The target was a DNA-binding XRE family transcriptional regulator from Eubacteriales, with this sequence: MNSNQWESVMSHKLKQDVSIGGNLKRLRLKAGYTQEEVAAKLQTMGLAVSREMLSQMEQGKYSIRISVLAALRTLYKTNFEDFFAGL

The starting binder was a nanobody, numbered here straight along its chain: QVQLQESGGGLVAAGGSLRLSCAASGNTSIILITGWYRQAPGKERELVASIFSFGLAFYADSVKGRFTISRDNAKNTVYLAMASLKPEDTAVYYCAAALELVGGRIGSDPSDYDYWGQGTQVTVSS

Every structure and every effect on binding was a computational judgment of a modelled interface, and none was measured.

The first mutant changed I to L at position 33, in the binder's CDR1, and its predicted affinity for the target was maintained. Neither side chain made a lasting contact with the target, so a swap between two similar hydrophobic residues probably had little to disturb. The starting design remained our template, the best design so far and the one on which the next mutant was built.

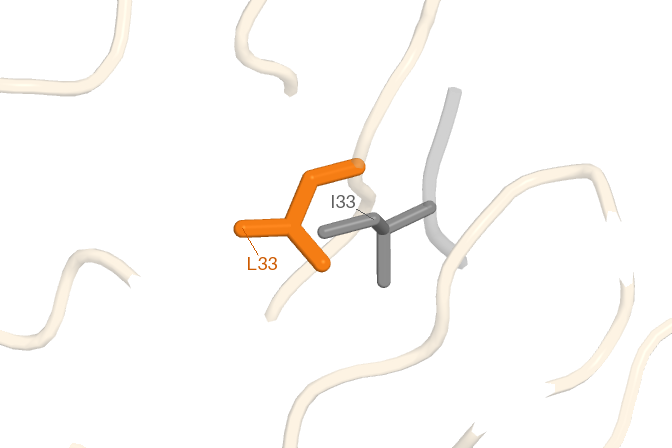
I to L at position 33, with the old side chain in gray and the new in orange; target residues, blue in these close-ups, were too distant to draw here. Only one of the repeated predictions is pictured each time, with dashes for its possible hydrogen bonds; the text follows the consensus of the predictions, so the two can differ.

Next came L to E at position 56, in CDR2, and the modelled grip on the target was far looser than before. The leucine had rested against the target's F84, whereas the mutant could not be placed on the target with any certainty. A likely reason was the cost of pushing a charged, water-loving group against an aromatic ring. We kept L56.

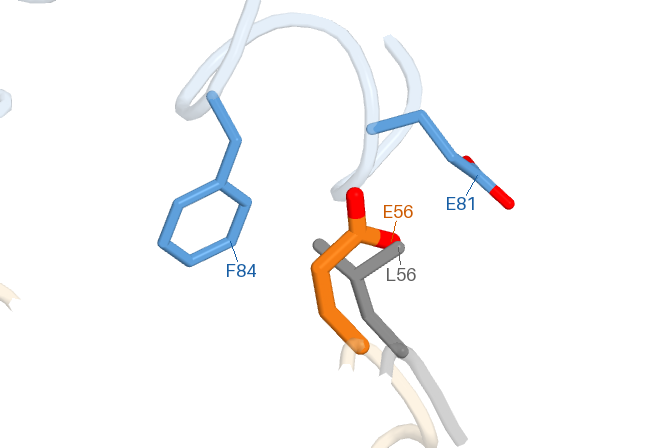
L to E at position 56, beside the target's E81 and F84.

The third mutant combined F to L at position 52, in CDR2, with three CDR3 changes: L to V at 101, G to K at 104 and I to W at 106. Following these changes, the complex showed impaired predicted binding, and the template stood. L52 and W106 kept their predecessors' partners. However, the shorter V101 no longer reached the target's F84, and K104 lost the backbone hydrogen bond that glycine had made with the target's I20. Either loss could have mattered, but this mutant could not separate them.

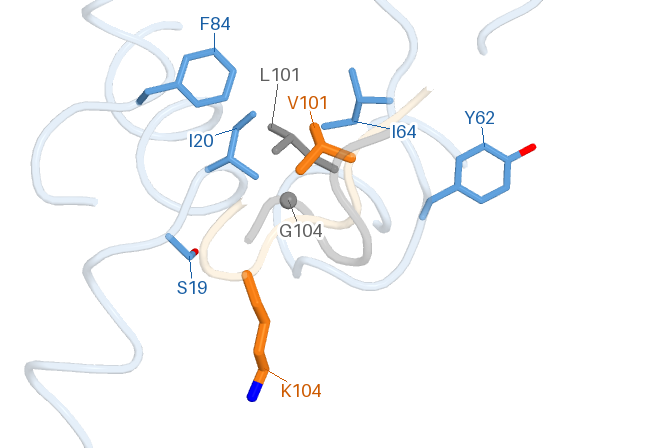
L to V at position 101 and G to K at 104, with the target's S19, I20, Y62, I64 and F84.

For S to T at position 108, in CDR3, the computed verdict was improved binding. The contacts did not explain it. Neither residue engaged the target consistently, and the binder's I106 even gave up its contact with the target's L87. The mutant carrying T108 became the template.

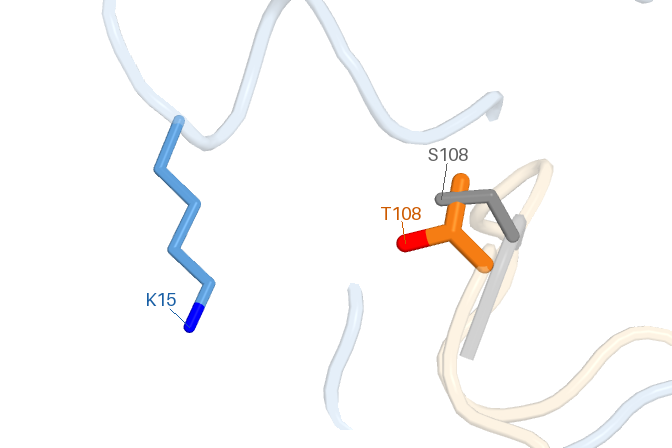
S to T at position 108, near the target's K15.

Then came L to Y at position 56, in CDR2, along with L to D at 99, L to I at 101 and R to S at 105, in CDR3. This complex was predicted to be far looser than the template's, and the changes were dropped. In the template, L56 and L101 had both touched the target's F84, L99 had grazed its R65 and I66, and R105 had lain against its S19 while hydrogen bonding to its G60 backbone. The mutant gave no reliable bound arrangement, so I could not trace the damage to any one change.

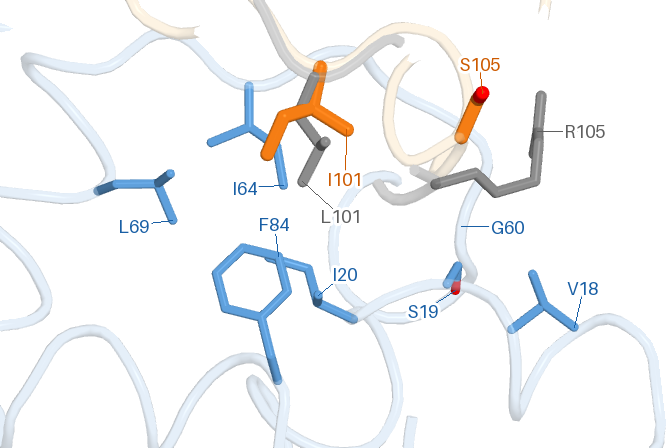
L to I at position 101 and R to S at 105, overlaid on the earlier design's pose, with target residues including S19, I20, G60 and F84.

With S to F at position 53, in CDR2, the predicted affinity increased. The serine had only brushed the target's I66, while the phenylalanine settled against both I66 and F80 of the target. A large nonpolar ring presumably covered hydrophobic surface that a small hydroxyl side chain could not, outweighing a lost contact between the binder's L32 and the target's L69. F53 joined T108 in the template.

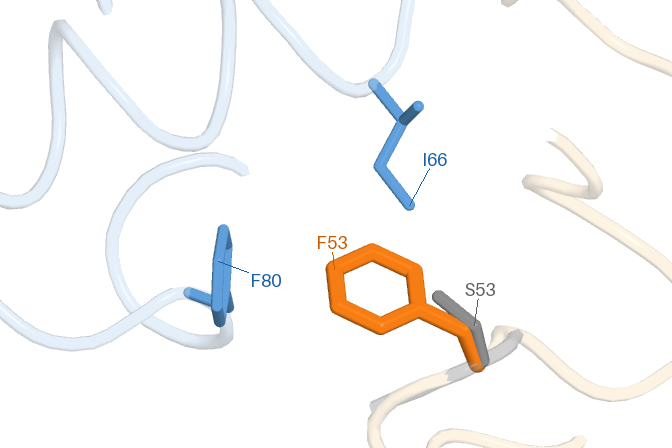
S to F at position 53, with the target's I66 and F80 and the old binder overlaid on the new pose.

The next mutant carried F to D at position 58, in CDR2, plus L to Y at 101, R to T at 105 and G to Q at 107, in CDR3. Its modelled grip was much looser, and it was set aside. Y101 kept the leucine's contacts and added the target's S19, but the binder shifted. T105 lost the arginine's hold on target residues 17 to 19 and G60, and the binder's G104 switched its backbone bond from the target's I20 to V18. Neither D58 nor Q107 found a steady partner, so the disturbed contacts around 104 and 105 seemed the likelier cause.

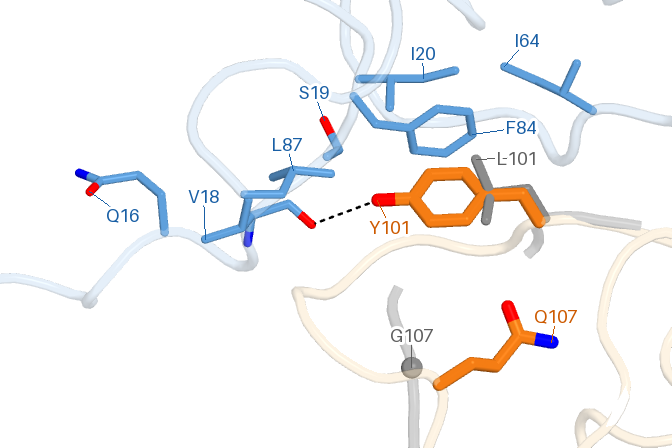
L to Y at position 101 and G to Q at 107, with target residues including V18, S19, I20 and F84.

Following S to A at position 29, in CDR1, predicted binding was essentially unchanged. Both small side chains merely skimmed the target's I66, which suggested that the serine's hydroxyl contributed little. The template kept S29.

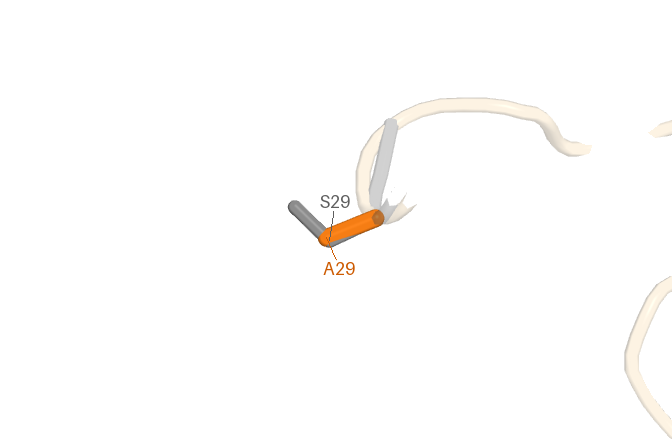
S to A at position 29, with the old binder overlaid on the new pose and no target residue near enough to draw.

For F to Y at position 54, in CDR2, the computed verdict was sharply worsened binding. Both rings lay against the target's F80, E81 and F84, so the list of partners offered no explanation. One possibility was that the added hydroxyl was poorly accommodated among the target's nonpolar rings, since burying a polar group costs energy. The template kept F54.

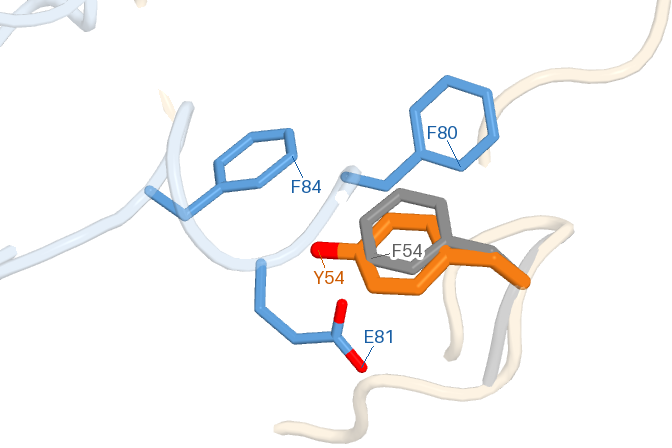
F to Y at position 54, with the target's F80, E81 and F84 and the old binder overlaid on the new pose.

The complex bearing R to E at position 105, in CDR3, was predicted to be far looser than the template's. The arginine had stretched along the target's D17, V18 and S19 and hydrogen bonded to its G60 backbone. The glutamate only grazed the target's I20, and the neighbouring binder glycines, 103 and 104, lost their bonds to the target's S63 and I20. Glutamate was probably too short, unable to donate that hydrogen bond, and unwelcome near the acidic D17. R105 stayed.

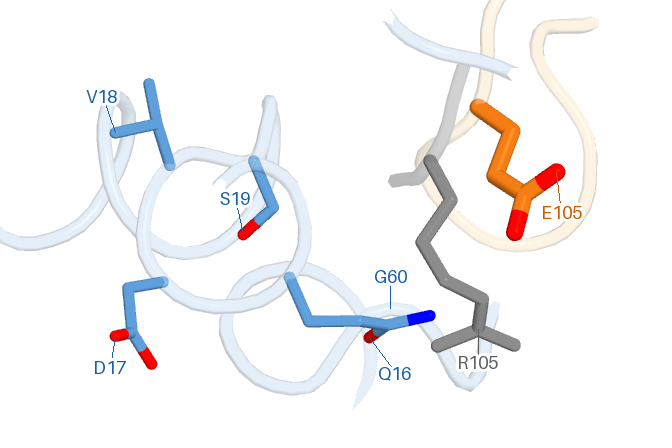
R to E at position 105, with the target's Q16, D17, V18, S19 and G60.

With F to A at position 54, the predicted affinity decreased steeply. Alanine still touched the target's F80 but no longer its E81 or F84, and over in CDR3 the binder's R105 let go of the target's S19 and G60. A methyl group was apparently too small to fill this spot, and the change was discarded.

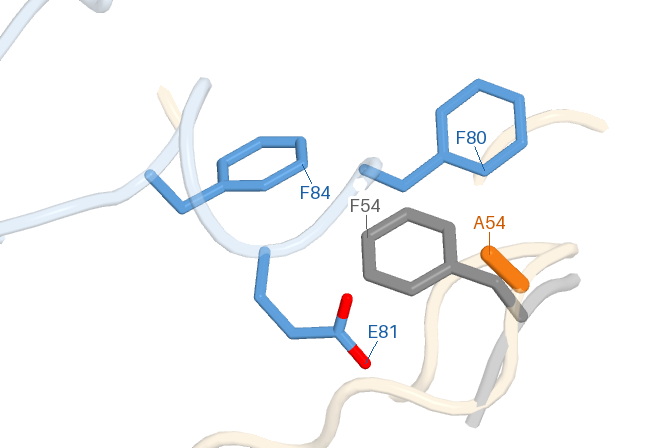
F to A at position 54, beside the target's F80, E81 and F84.

Another mutant changed L to I at position 101, in CDR3, and its modelled grip was looser than before. Isoleucine kept the leucine's contacts and even added side-chain contact with the target's I64. Yet the binder's G103 and G104 lost their backbone bonds to the target's S63 and I20. Branching closer to the backbone may have nudged the loop out of position, so a conservative swap cost its neighbours their contacts. L101 stayed.

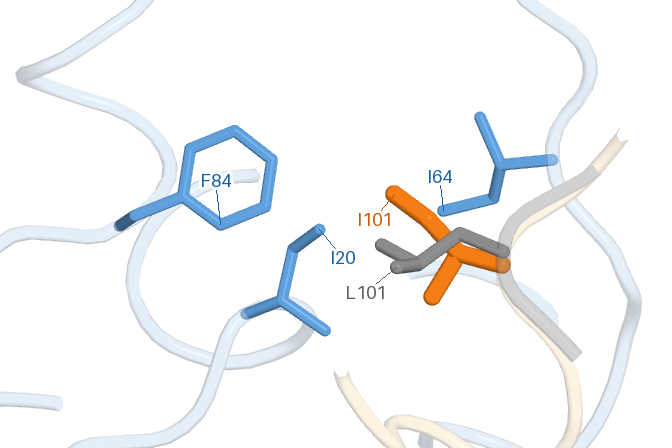
L to I at position 101, with the target's I20, I64 and F84.

Following I to F at position 30 in CDR1, F to T at 53 in CDR2, and G to L at both 103 and 107 in CDR3, predicted binding was severely impaired. F30 remained at the fringe, and L107 found no steady partner. L103 reached the target's K61 and Y62, but the binder shifted, T53 lost the target's F80, and R105 lost the target's S19 and G60. Both the missing ring and the bulkier loop were plausible causes. None of these changes was kept.

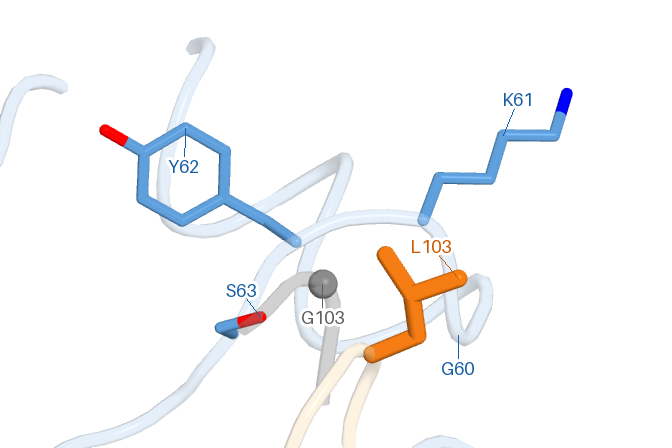
G to L at position 103, with the target's G60, K61, Y62 and S63.

For G to I at position 103 alone, the computed verdict was greatly worsened binding. Glycine had offered just a backbone bond to the target's S63. Isoleucine nestled among the target's I20, M57, G60, Y62 and I64 and bonded to the Y62 backbone. But the binder moved, G104 lost its bond to the target's I20, and R105 came away from the target's V18 and S19. Making room for a side chain apparently cost more than the new contacts repaid, and G103 stayed.

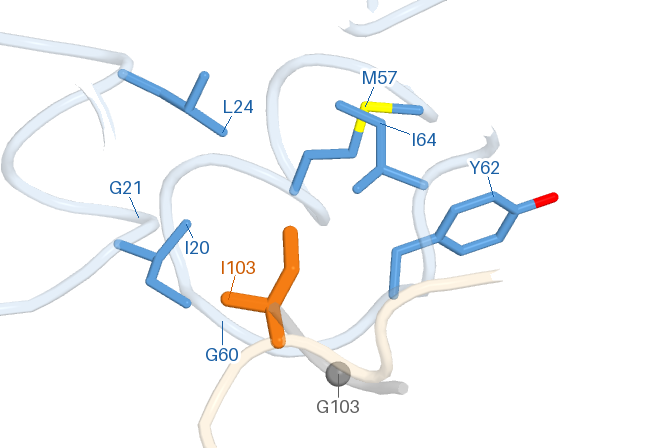
G to I at position 103, with target residues including I20, M57, G60, Y62 and I64.

The next mutant had S to N at position 29 in CDR1, F to Y at 58 in CDR2, and G to K at 104 and I to K at 106 in CDR3. Its complex was predicted to be much looser, leaving the template in place. Positions 29 and 58 made only glancing contacts before and after. K104 lost the backbone bond to the target's I20, and K106 touched the target's L87 where isoleucine had met F84. Two long, charged side chains probably suited this hydrophobic area poorly, though neither was tested alone.

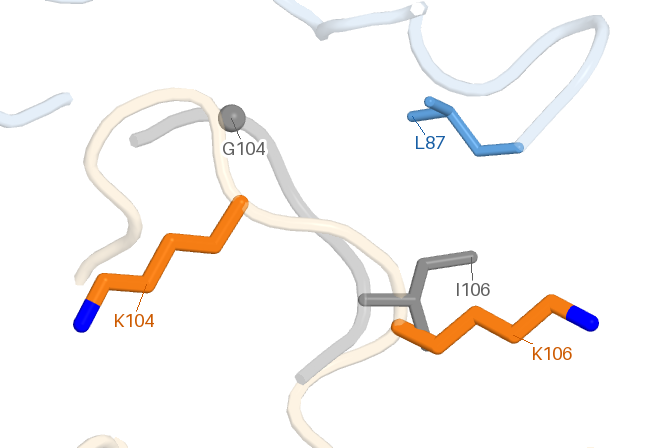
G to K at position 104 and I to K at 106, with the target's L87 and the old binder overlaid on the new pose.

With V to Q at position 102, in CDR3, the predicted affinity was maintained. Each residue made only faint contact with the target's S63. Although it sat between two sensitive positions, this side chain seemed to play little part in the interface. The template kept V102.

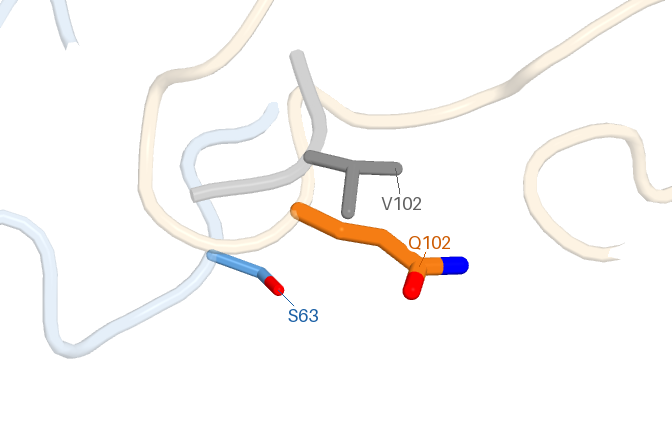
V to Q at position 102, beside the target's S63.

Then came I to S at position 30 in CDR1, F to L at 52 and F to I at 54 in CDR2, and I to V at 106 in CDR3. The modelled grip was tighter than before, and this mutant became the template. S30 stayed peripheral, L52 kept the target's F84, and I54 held the target's E81 and F84 but not F80. The binder's V106 and L56 withdrew from F84 while its F53 reached that ring, and its F58 and L32 gained the target's L87 and R65, respectively. Slimmer hydrophobic side chains may have let their neighbours settle closer, but no single change could take the credit.

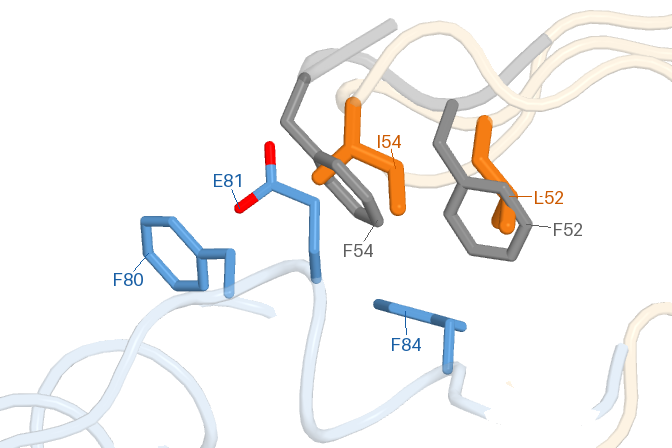
F to I at position 54 and F to L at 52, with the target's F80, E81 and F84.

Following F to N at position 53, predicted binding was badly impaired. The phenylalanine had spanned the target's I66, F80 and F84, whereas asparagine scarcely reached I66, and the binder's R105 also lost the target's S19 and G60. A small polar amide seemed a poor substitute for a ring on this nonpolar patch, and F53 stayed.

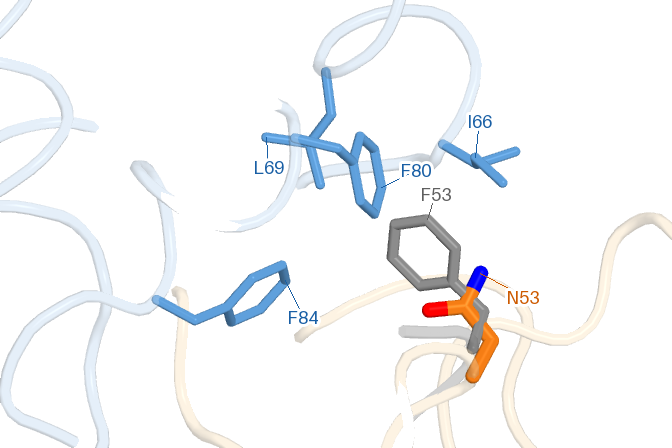
F to N at position 53, with the target's I66, L69, F80 and F84.

The best design overall therefore carried I to S at position 30, F to L at 52, S to F at 53, F to I at 54, I to V at 106 and S to T at 108. It was predicted to bind far better than the starting nanobody, and its interface was modelled with confidence.

Its sequence was: QVQLQESGGGLVAAGGSLRLSCAASGNTSSILITGWYRQAPGKERELVASILFIGLAFYADSVKGRFTISRDNAKNTVYLAMASLKPEDTAVYYCAAALELVGGRVGTDPSDYDYWGQGTQVTVSS

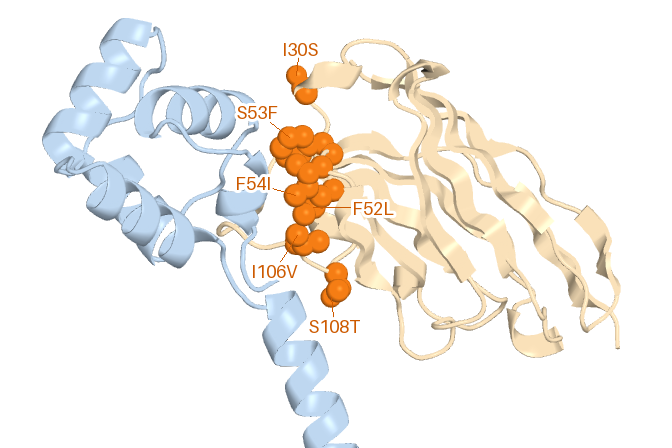
The whole final complex, with the target in pale blue, the binder in pale orange and the side chains that differed from the start as orange spheres.

So what did this target want from a binder? The predictions favored a hydrophobic CDR2 face over the target's I66, F80, F84 and L87, with L32 from CDR1 alongside. Phenylalanine at binder position 53 had the clearest support, beating both serine and asparagine in single changes. Position 54 seemed to need nonpolar bulk: phenylalanine served, as did isoleucine in the company of other changes, while alanine and tyrosine fared badly. L52, L56 and F58 completed that face, and a negative charge at 56 was strongly disfavored.

In CDR3, the predictions favored leucine at 101, against the target's I20 and F84 and backbone bonded to its I64. They favored glycine at 103 and probably at 104, although 104 was only changed in combination, and arginine at 105, reaching the target's D17, S19 and G60. The binder's E100 formed a salt bridge with the target's R65 but was never varied, and threonine at 108 helped for no visible reason. Positions 29, 33 and 102 tolerated the single changes tried. The things to avoid were polar groups in the middle of the hydrophobic face, charge reversal at 105, and side chains that gained contacts of their own while pulling the CDR3 backbone out of its hydrogen bond with the target's I20.